Substitutions in a minibinder against cytochrome c

The target was cytochrome c from Betaproteobacteria.

Target sequence: MHKITRLIITGSCAALLSANALAESVGMPNTMPKSYTAECASCHIPYAPGLLPSKSWLGIMHSLDKHYGTDASIDAQSVTEISAWLDKYSSGSRKFSEVSPDYRISSSAWFARKHREVRKDVWLRTAIKSRANCSACHKQAAQGDFDEDNVRIPK

Starting minibinder: SEIERAIDRLIAVQRELRPRLSPEVAAAVAALLAAIEEARAAGEDPRRPVGSLERLLRRARHVIEHGPV

Predicted structure:
Amino acid sequence: MHKITRLIITGSCAALLSANALAESVGMPNTMPKSYTAECASCHIPYAPGLLPSKSWLGIMHSLDKHYGTDASIDAQSVTEISAWLDKYSSGSRKFSEVSPDYRISSSAWFARKHREVRKDVWLRTAIKSRANCSACHKQAAQGDFDEDNVRIPK
Amino acid sequence: SEIERAIDRLIAVQRELRPRLSPEVAAAVAALLAAIEEARAAGEDPRRPVGSLERLLRRARHVIEHGPV
Repeated sequence: MHKITRLIITGSCAALLSANALAESVGMPNTMPKSYTAECASCHIPYAPGLLPSKSWLGIMHSLDKHYGTDASIDAQSVTEISAWLDKYSSGSRKFSEVSPDYRISSSAWFARKHREVRKDVWLRTAIKSRANCSACHKQAAQGDFDEDNVRIPK
Repeated sequence: SEIERAIDRLIAVQRELRPRLSPEVAAAVAALLAAIEEARAAGEDPRRPVGSLERLLRRARHVIEHGPV
């Protein structure tokens, strides 16, 4: 007498691997002006243009004397060159279409959503200190890589 | 000359800061030094890239000393 035990495989195929989209990495245009690196990368990395819409970039570039508590004024020729490049490569995506308060990347709704699990005290760590310090956790932020699989939060 | 003294001072400052510069800032410093040399070799006024280098090094020193902003 053969008793066939019915194996009930309750396979939870809950391994829904969202293809972590290349949309988390906005890239960096290969035509970055030397003036952008020279003038916009001393206090933070040179942010990828695809992180903000054109209106936000131009708002930033027209208010550099009041750049989030710092006077980041530069020469007029550099303003012209950098503004044209930021406009050309600014976001065309719905994800990065918000004109955030004060044009600030870290004041956008998408930034708040993506970083909701980072406790307030973590932002105060000496290795971080600022929501603008993307490269503290995103090692390839200067290349536009914000993939959460590549995140390291310094202690 | 005044501009040549400014260039010499900025070269000394960037040598002092070099071990602590981020890769992005270090690349920008190198590009500005090259632009200054190109302007001088062509007999052109280097004051624009000199001004950019001064701002860059002043701001980079501030971040090194006080942390990111």

All structures and outcomes here were computed by a prediction model rather than measured, so real binding may differ.

The first variant put aspartate in place of Ala31 on the binder's second helix: a probable improvement in predicted binding. The alanine had only grazed target Lys34, whereas the aspartate lay against it and formed a salt bridge. Giving that positive side chain a negative partner likely explained the gain, and Asp31 was carried forward.

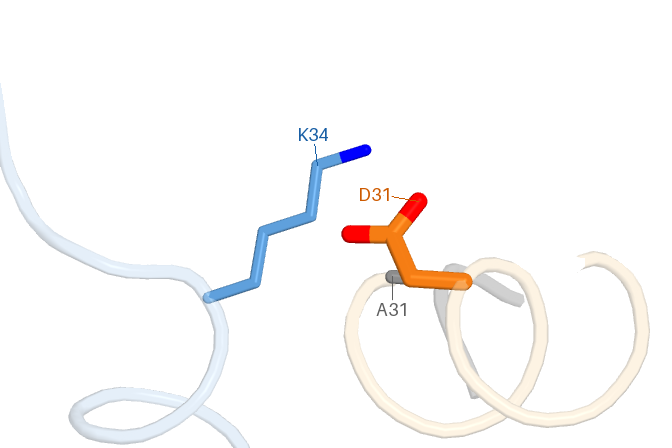
Aspartate in place of binder Ala31 beside target Lys34, with the old side chain gray, the new one orange and the target blue. Throughout, dashed lines are the polar contacts of just the one model drawn; the description keeps to bonds found in a majority of the models.

A variant with glycine in place of Ala28 and aspartate in place of Pro68 was built from the best design so far. It was predicted to be much the weaker binder, with no reliable placement on the target. Ala28, on helix 2, had rested on target Thr37 and Ala38, and Pro68, in the binder's tail, on target Lys129. Glycine removes a methyl group and tends to loosen a helix, while losing proline frees the backbone, so either could have hurt.

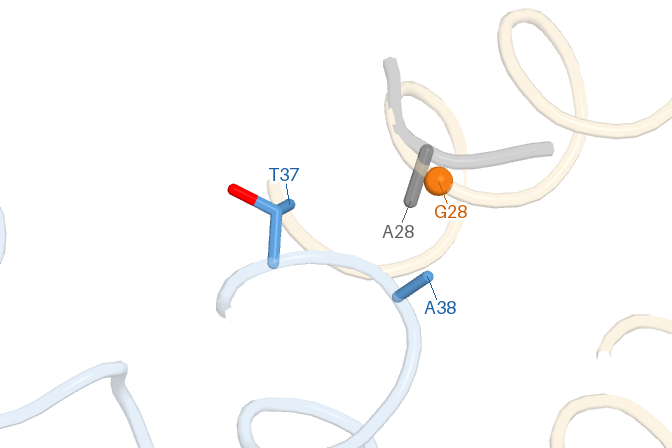
Glycine in place of binder Ala28, with target Thr37 and Ala38.

With aspartate in place of Glu24, alanine in place of Asp31 and glutamate in place of Arg48, the modelled binder seemed to hold the target far less strongly than the best design so far. Its position was too uncertain to read new contacts. Glu24 had touched target Pro46 and Ala142, and Asp31 had paired with target Lys34. Arg48, on helix 3, had formed salt bridges to target Asp75 and Glu81. Reversing that charge was a plausible cause, though this variant did not isolate it.

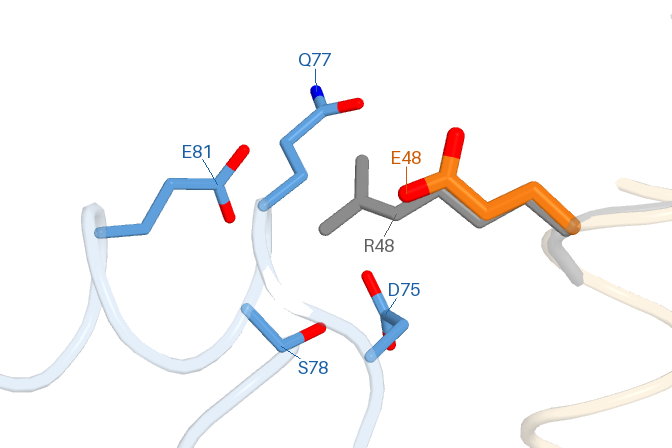
Glutamate in place of binder Arg48, overlaid on the earlier pose, with target Asp75, Gln77, Ser78 and Glu81.

Glycine in place of Asp31, aspartate in place of Ser52 and arginine in place of Val69 came next: a large predicted impairment, without a dependable bound structure. Glycine could not keep the salt bridge to target Lys34. Ser52, on helix 3, had hydrogen bonded to target Glu39, which an aspartate might repel, and the terminal Val69 had made a nonpolar contact with target Cys43 that arginine might suit poorly.

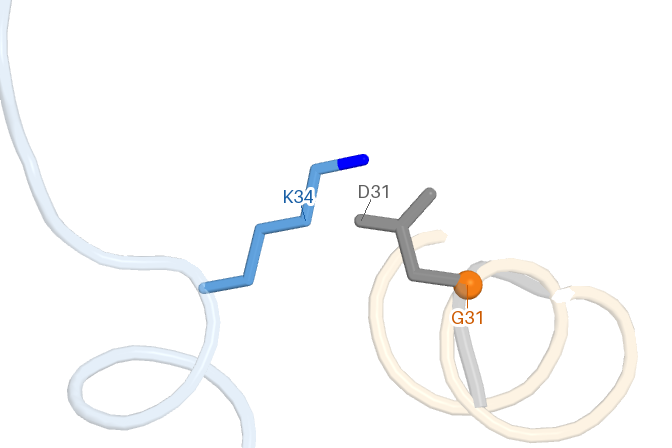
Glycine in place of binder Asp31, overlaid on the earlier pose, with target Lys34.

The next variant carried aspartate in place of Glu4, alanine in place of Arg18 and isoleucine in place of Val69. Against the best design so far, it was computed to be the stronger binder. Positions 4 and 18, on helix 1, had no consistent contact with the target before or after. Ile69 still sat against target Cys43, although the valine's backbone hydrogen bond to target Ser130 was absent. A larger nonpolar group may have helped, but the contacts did not clearly explain the gain. All three substitutions were kept.

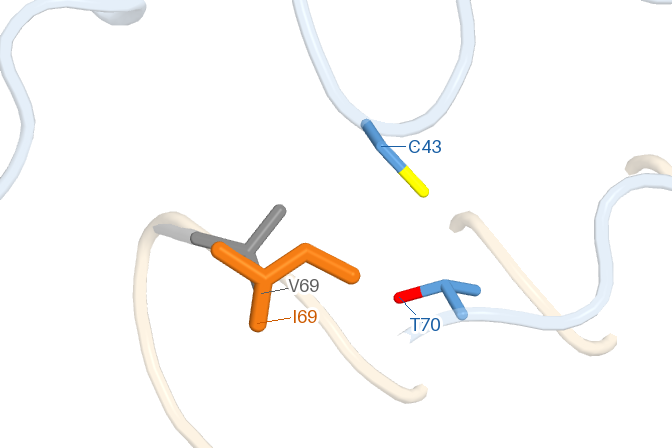
Isoleucine in place of binder Val69, with target Cys43 and Thr70.

Histidine in place of Ser52 appeared, in the prediction, to weaken binding relative to the best design so far. The histidine kept the hydrogen bond to target Glu39 and added packing against target Ala38 and Glu39, while binder Asp31 stopped packing against target Lys34. The bulkier ring may have nudged the neighboring helix out of position. Serine stayed.

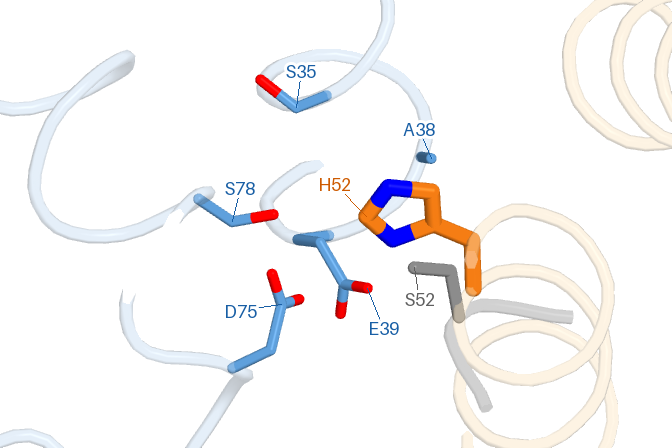
Histidine in place of binder Ser52, with target Ser35, Ala38, Glu39, Asp75 and Ser78.

Valine in place of Leu56 together with tryptophan in place of Arg59, both on helix 3, gave a severe expected impairment. No convincing complex emerged. Leu56 had leaned on target Ser42, and Arg59 had lain against target Ala72 while hydrogen bonding to the backbone of Asp71 and Ser73 on either side. Tryptophan cannot reproduce arginine's spread of hydrogen bond donors, and valine is shorter than leucine and less suited to a helix, so both were suspects.

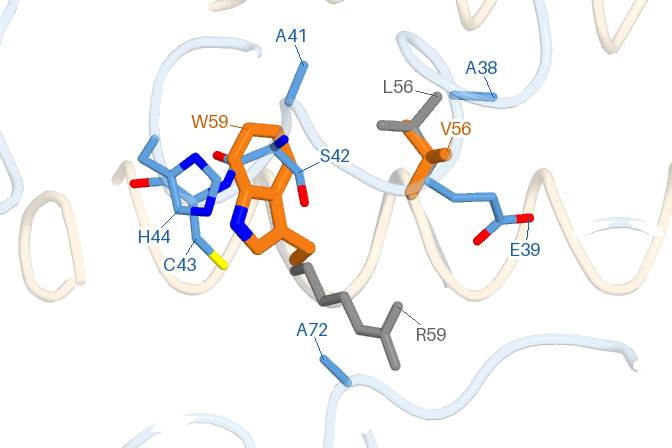
Tryptophan in place of binder Arg59 and valine in place of Leu56, overlaid on the earlier pose, with target residues including Glu39, Ser42 and Ala72.

Arginine in place of Ala28, isoleucine in place of Val63 and valine in place of Ile69 were then built into the best design so far. The result was a far weaker predicted binder that could not be placed with confidence. Ala28 had fitted against target Thr37 and Ala38, where arginine may have lacked room. Binder Val63 and Ile69 had both touched target Cys43, so reshaping that contact could also have contributed.

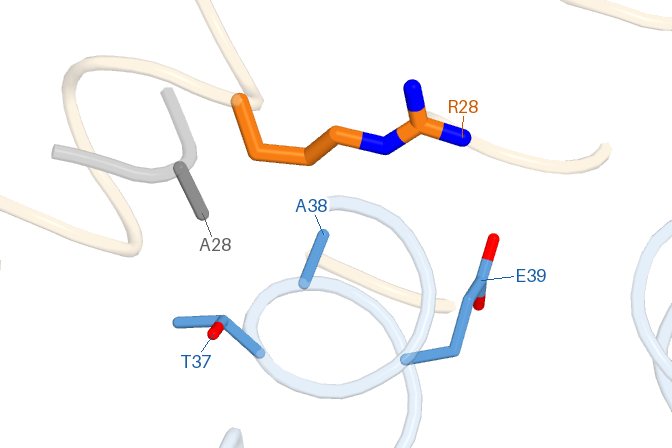
Arginine in place of binder Ala28, with target Thr37, Ala38 and Glu39.

A variant with only histidine in place of Arg48 seemed to bind much less strongly in the model than the best design so far. Histidine still touched target Gln77 and hydrogen bonded to target Asp75, but the salt bridges to target Asp75 and Glu81 were gone, as was the hydrogen bond to target Ser78. Elsewhere, binder Val25 met target Ser42 and binder Pro68 left target Asn133. A shorter, mostly neutral side chain was probably a poor match for this acidic patch.

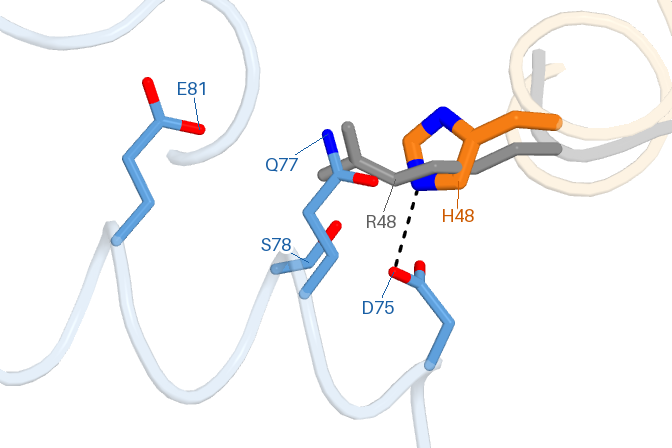
Histidine in place of binder Arg48, with target Asp75, Gln77, Ser78 and Glu81.

Aspartate in place of Val63, late in helix 3, was also tried alone: a major impairment in predicted binding. The valine had packed against target Cys43, and the variant had no trustworthy bound position. The likely reason was that a carboxylate is costly to remove from water and cannot supply the same nonpolar contact.

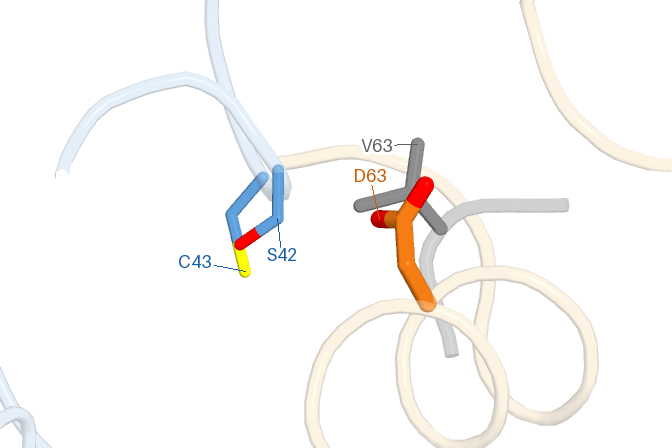
Aspartate in place of binder Val63, with target Ser42 and Cys43.

Another variant combined glutamate in place of Asp31 with lysine in place of Leu56. It was expected to be a much weaker binder than the best design so far, and its docking was unresolved. Glutamate preserved the charge that had paired with target Lys34, though with a longer reach. Lysine brought a charge to where leucine had rested on target Ser42. That was the more drastic chemical change, but the two effects could not be separated.

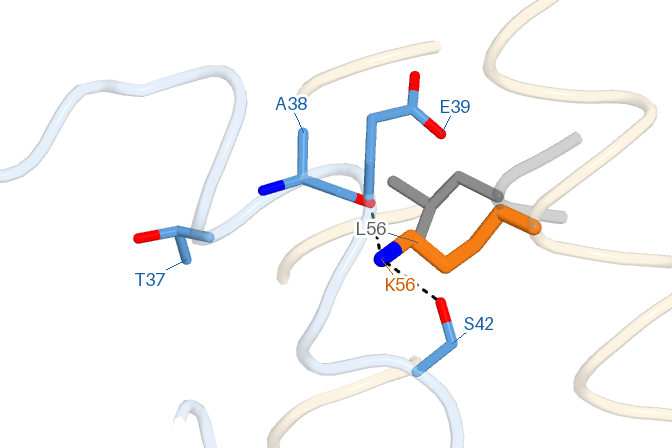
Lysine in place of binder Leu56, with target Thr37, Ala38, Glu39 and Ser42.

Glutamate in place of Arg48, now by itself, appeared to leave computed binding far below that of the best design so far. The arginine's contacts with target Asp75, Gln77, Ser78 and Glu81 gave way to a negative charge close to Asp75, and binder Arg55 lost its packing against target Ile74. Together with the histidine result, this suggested that position 48 needed a long, positively charged side chain.

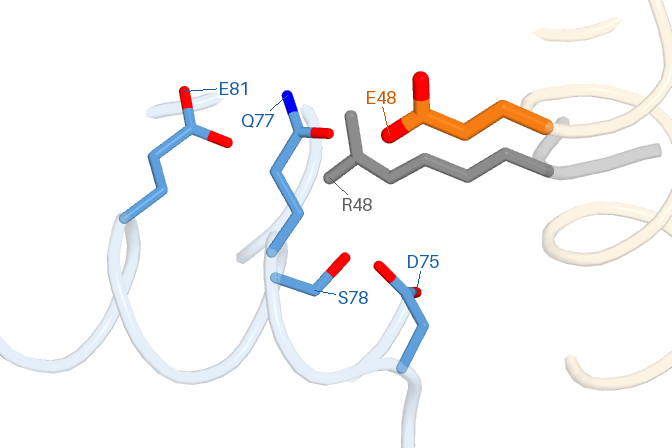
Glutamate in place of binder Arg48, with target Asp75, Gln77, Ser78 and Glu81.

Aspartate in place of Ala28, arginine in place of Ser52 and valine in place of Ile69 followed: a steep predicted loss, with no credible arrangement of the complex. Small residues facing target Thr37, Ala38 and Glu39 had become larger and charged, so crowding was a possible cause. Valine had already reached target Cys43 in the starting design, making it a less obvious culprit.

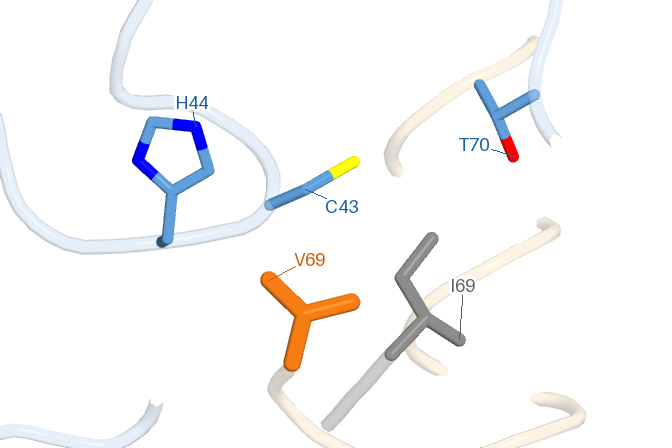
Valine in place of binder Ile69, with target Cys43, His44 and Thr70.

Leucine in place of Ala28 and arginine in place of Ile69 were introduced into the best design so far. This variant was modelled as the weaker binder by a wide margin. Leu28 touched target Thr37 but no longer Ala38, and Arg69 gave up target Cys43 without finding a stable partner. Binder Asp31 also lost its packing and salt bridge with target Lys34, and binder Pro68 lost target Asn133. Bulk at position 28 may have displaced helix 2, and the arginine may have released the tail.

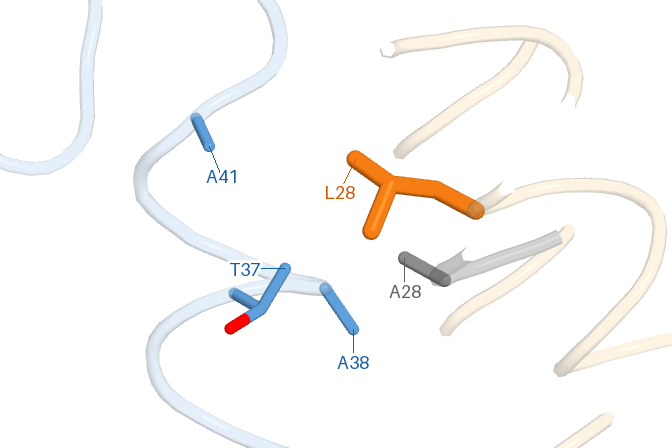
Leucine in place of binder Ala28, with target Thr37, Ala38 and Ala41.

With isoleucine in place of Glu24 and alanine in place of Val29, both on helix 2, predicted binding looked stronger than for the best design so far. Ile24 lay against target Pro46 and Ala142, just as the glutamate had, and those nonpolar partners plausibly preferred a hydrocarbon side chain. Position 29 had no lasting target contact in either form, though an indirect effect remained possible. Both substitutions were carried forward.

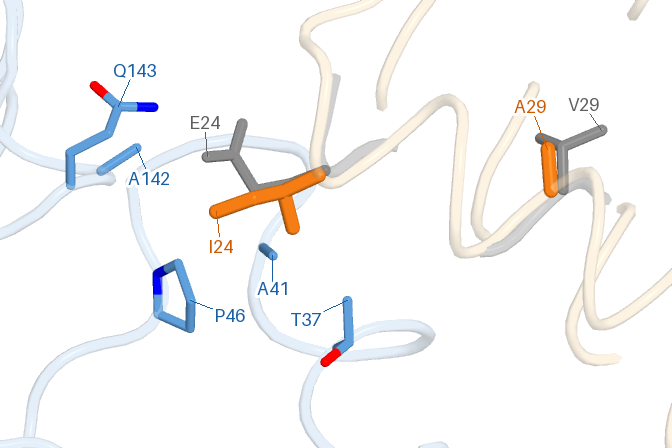
Isoleucine in place of binder Glu24 and alanine in place of Val29, with target Thr37, Ala41, Pro46, Ala142 and Gln143.

Serine in place of Asp31, asparagine in place of His66 and glycine in place of Pro68 came together: probably a wash for predicted binding. Ser31 only brushed target Lys34, position 66 lost its backbone hydrogen bond to target Lys129, and Gly68 gave up target Lys129 and Asn133. Binder Ala28 left target Thr37, and binder Ile69 lost the backbone hydrogen bond to target Ser130, which had reappeared in the best design so far. A new salt bridge from binder Arg59 to target Glu39 may have compensated, but the contacts did not fully explain the even result. These substitutions were not kept.

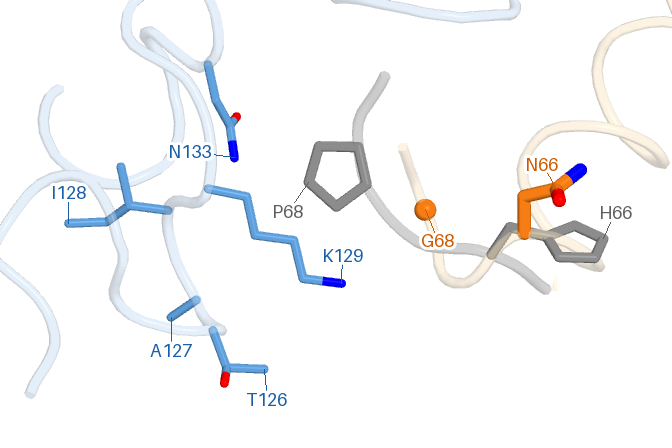
Glycine in place of binder Pro68 and asparagine in place of His66, with target Thr126, Ala127, Ile128, Lys129 and Asn133.

A variant with arginine in place of binder Ala34, on helix 2, was built from the best design so far. It was predicted to bind about equally well. Neither side chain engaged the target consistently, which likely explained the indifference, and alanine was retained.

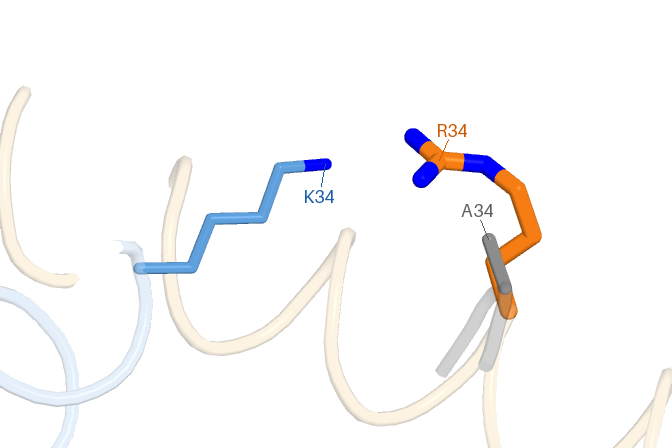
Arginine in place of binder Ala34, with target Lys34.

The best design overall carried Asp4, Ala18, Ile24, Ala29, Asp31 and Ile69. It was predicted to bind far better than the starting design, with a confidently modelled interface.

Final sequence: SEIDRAIDRLIAVQRELAPRLSPIVAAAAADLLAAIEEARAAGEDPRRPVGSLERLLRRARHVIEHGPI

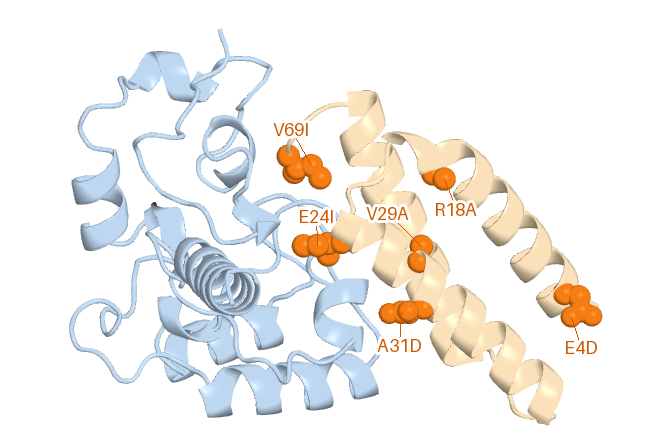
The final complex, with the target pale blue, the binder pale orange and the side chains that differ from the start as orange spheres.

The predictions most clearly favored arginine at binder position 48, facing target Asp75 and Glu81, and nonpolar valine at position 63, against target Cys43. Single substitutions at either site were very costly. Helix 3 also used Ser52 to hydrogen bond with target Glu39, Arg55 to pair with target Glu39 and Asp75, and Arg59 to hold the target backbone at Asp71 and Ser73. Arg55 was never varied, however, and Arg59 and nearby Leu56 changed only in combinations, all of which fared badly.

On helix 2, the favored design had a nonpolar residue at 24 for target Pro46 and Ala142, a small alanine at 28 for target Thr37, and aspartate at 31 for target Lys34. Its tail ended in isoleucine against target Cys43. Of these, only Asp31 was tested alone, and even its salt bridge could be lost in one combination without a net cost. The predictions argued against removing or reversing the charge at 48, putting an acid at 63 or enlarging 52, and more tentatively against replacing the alanine at 28 or putting arginine at 69.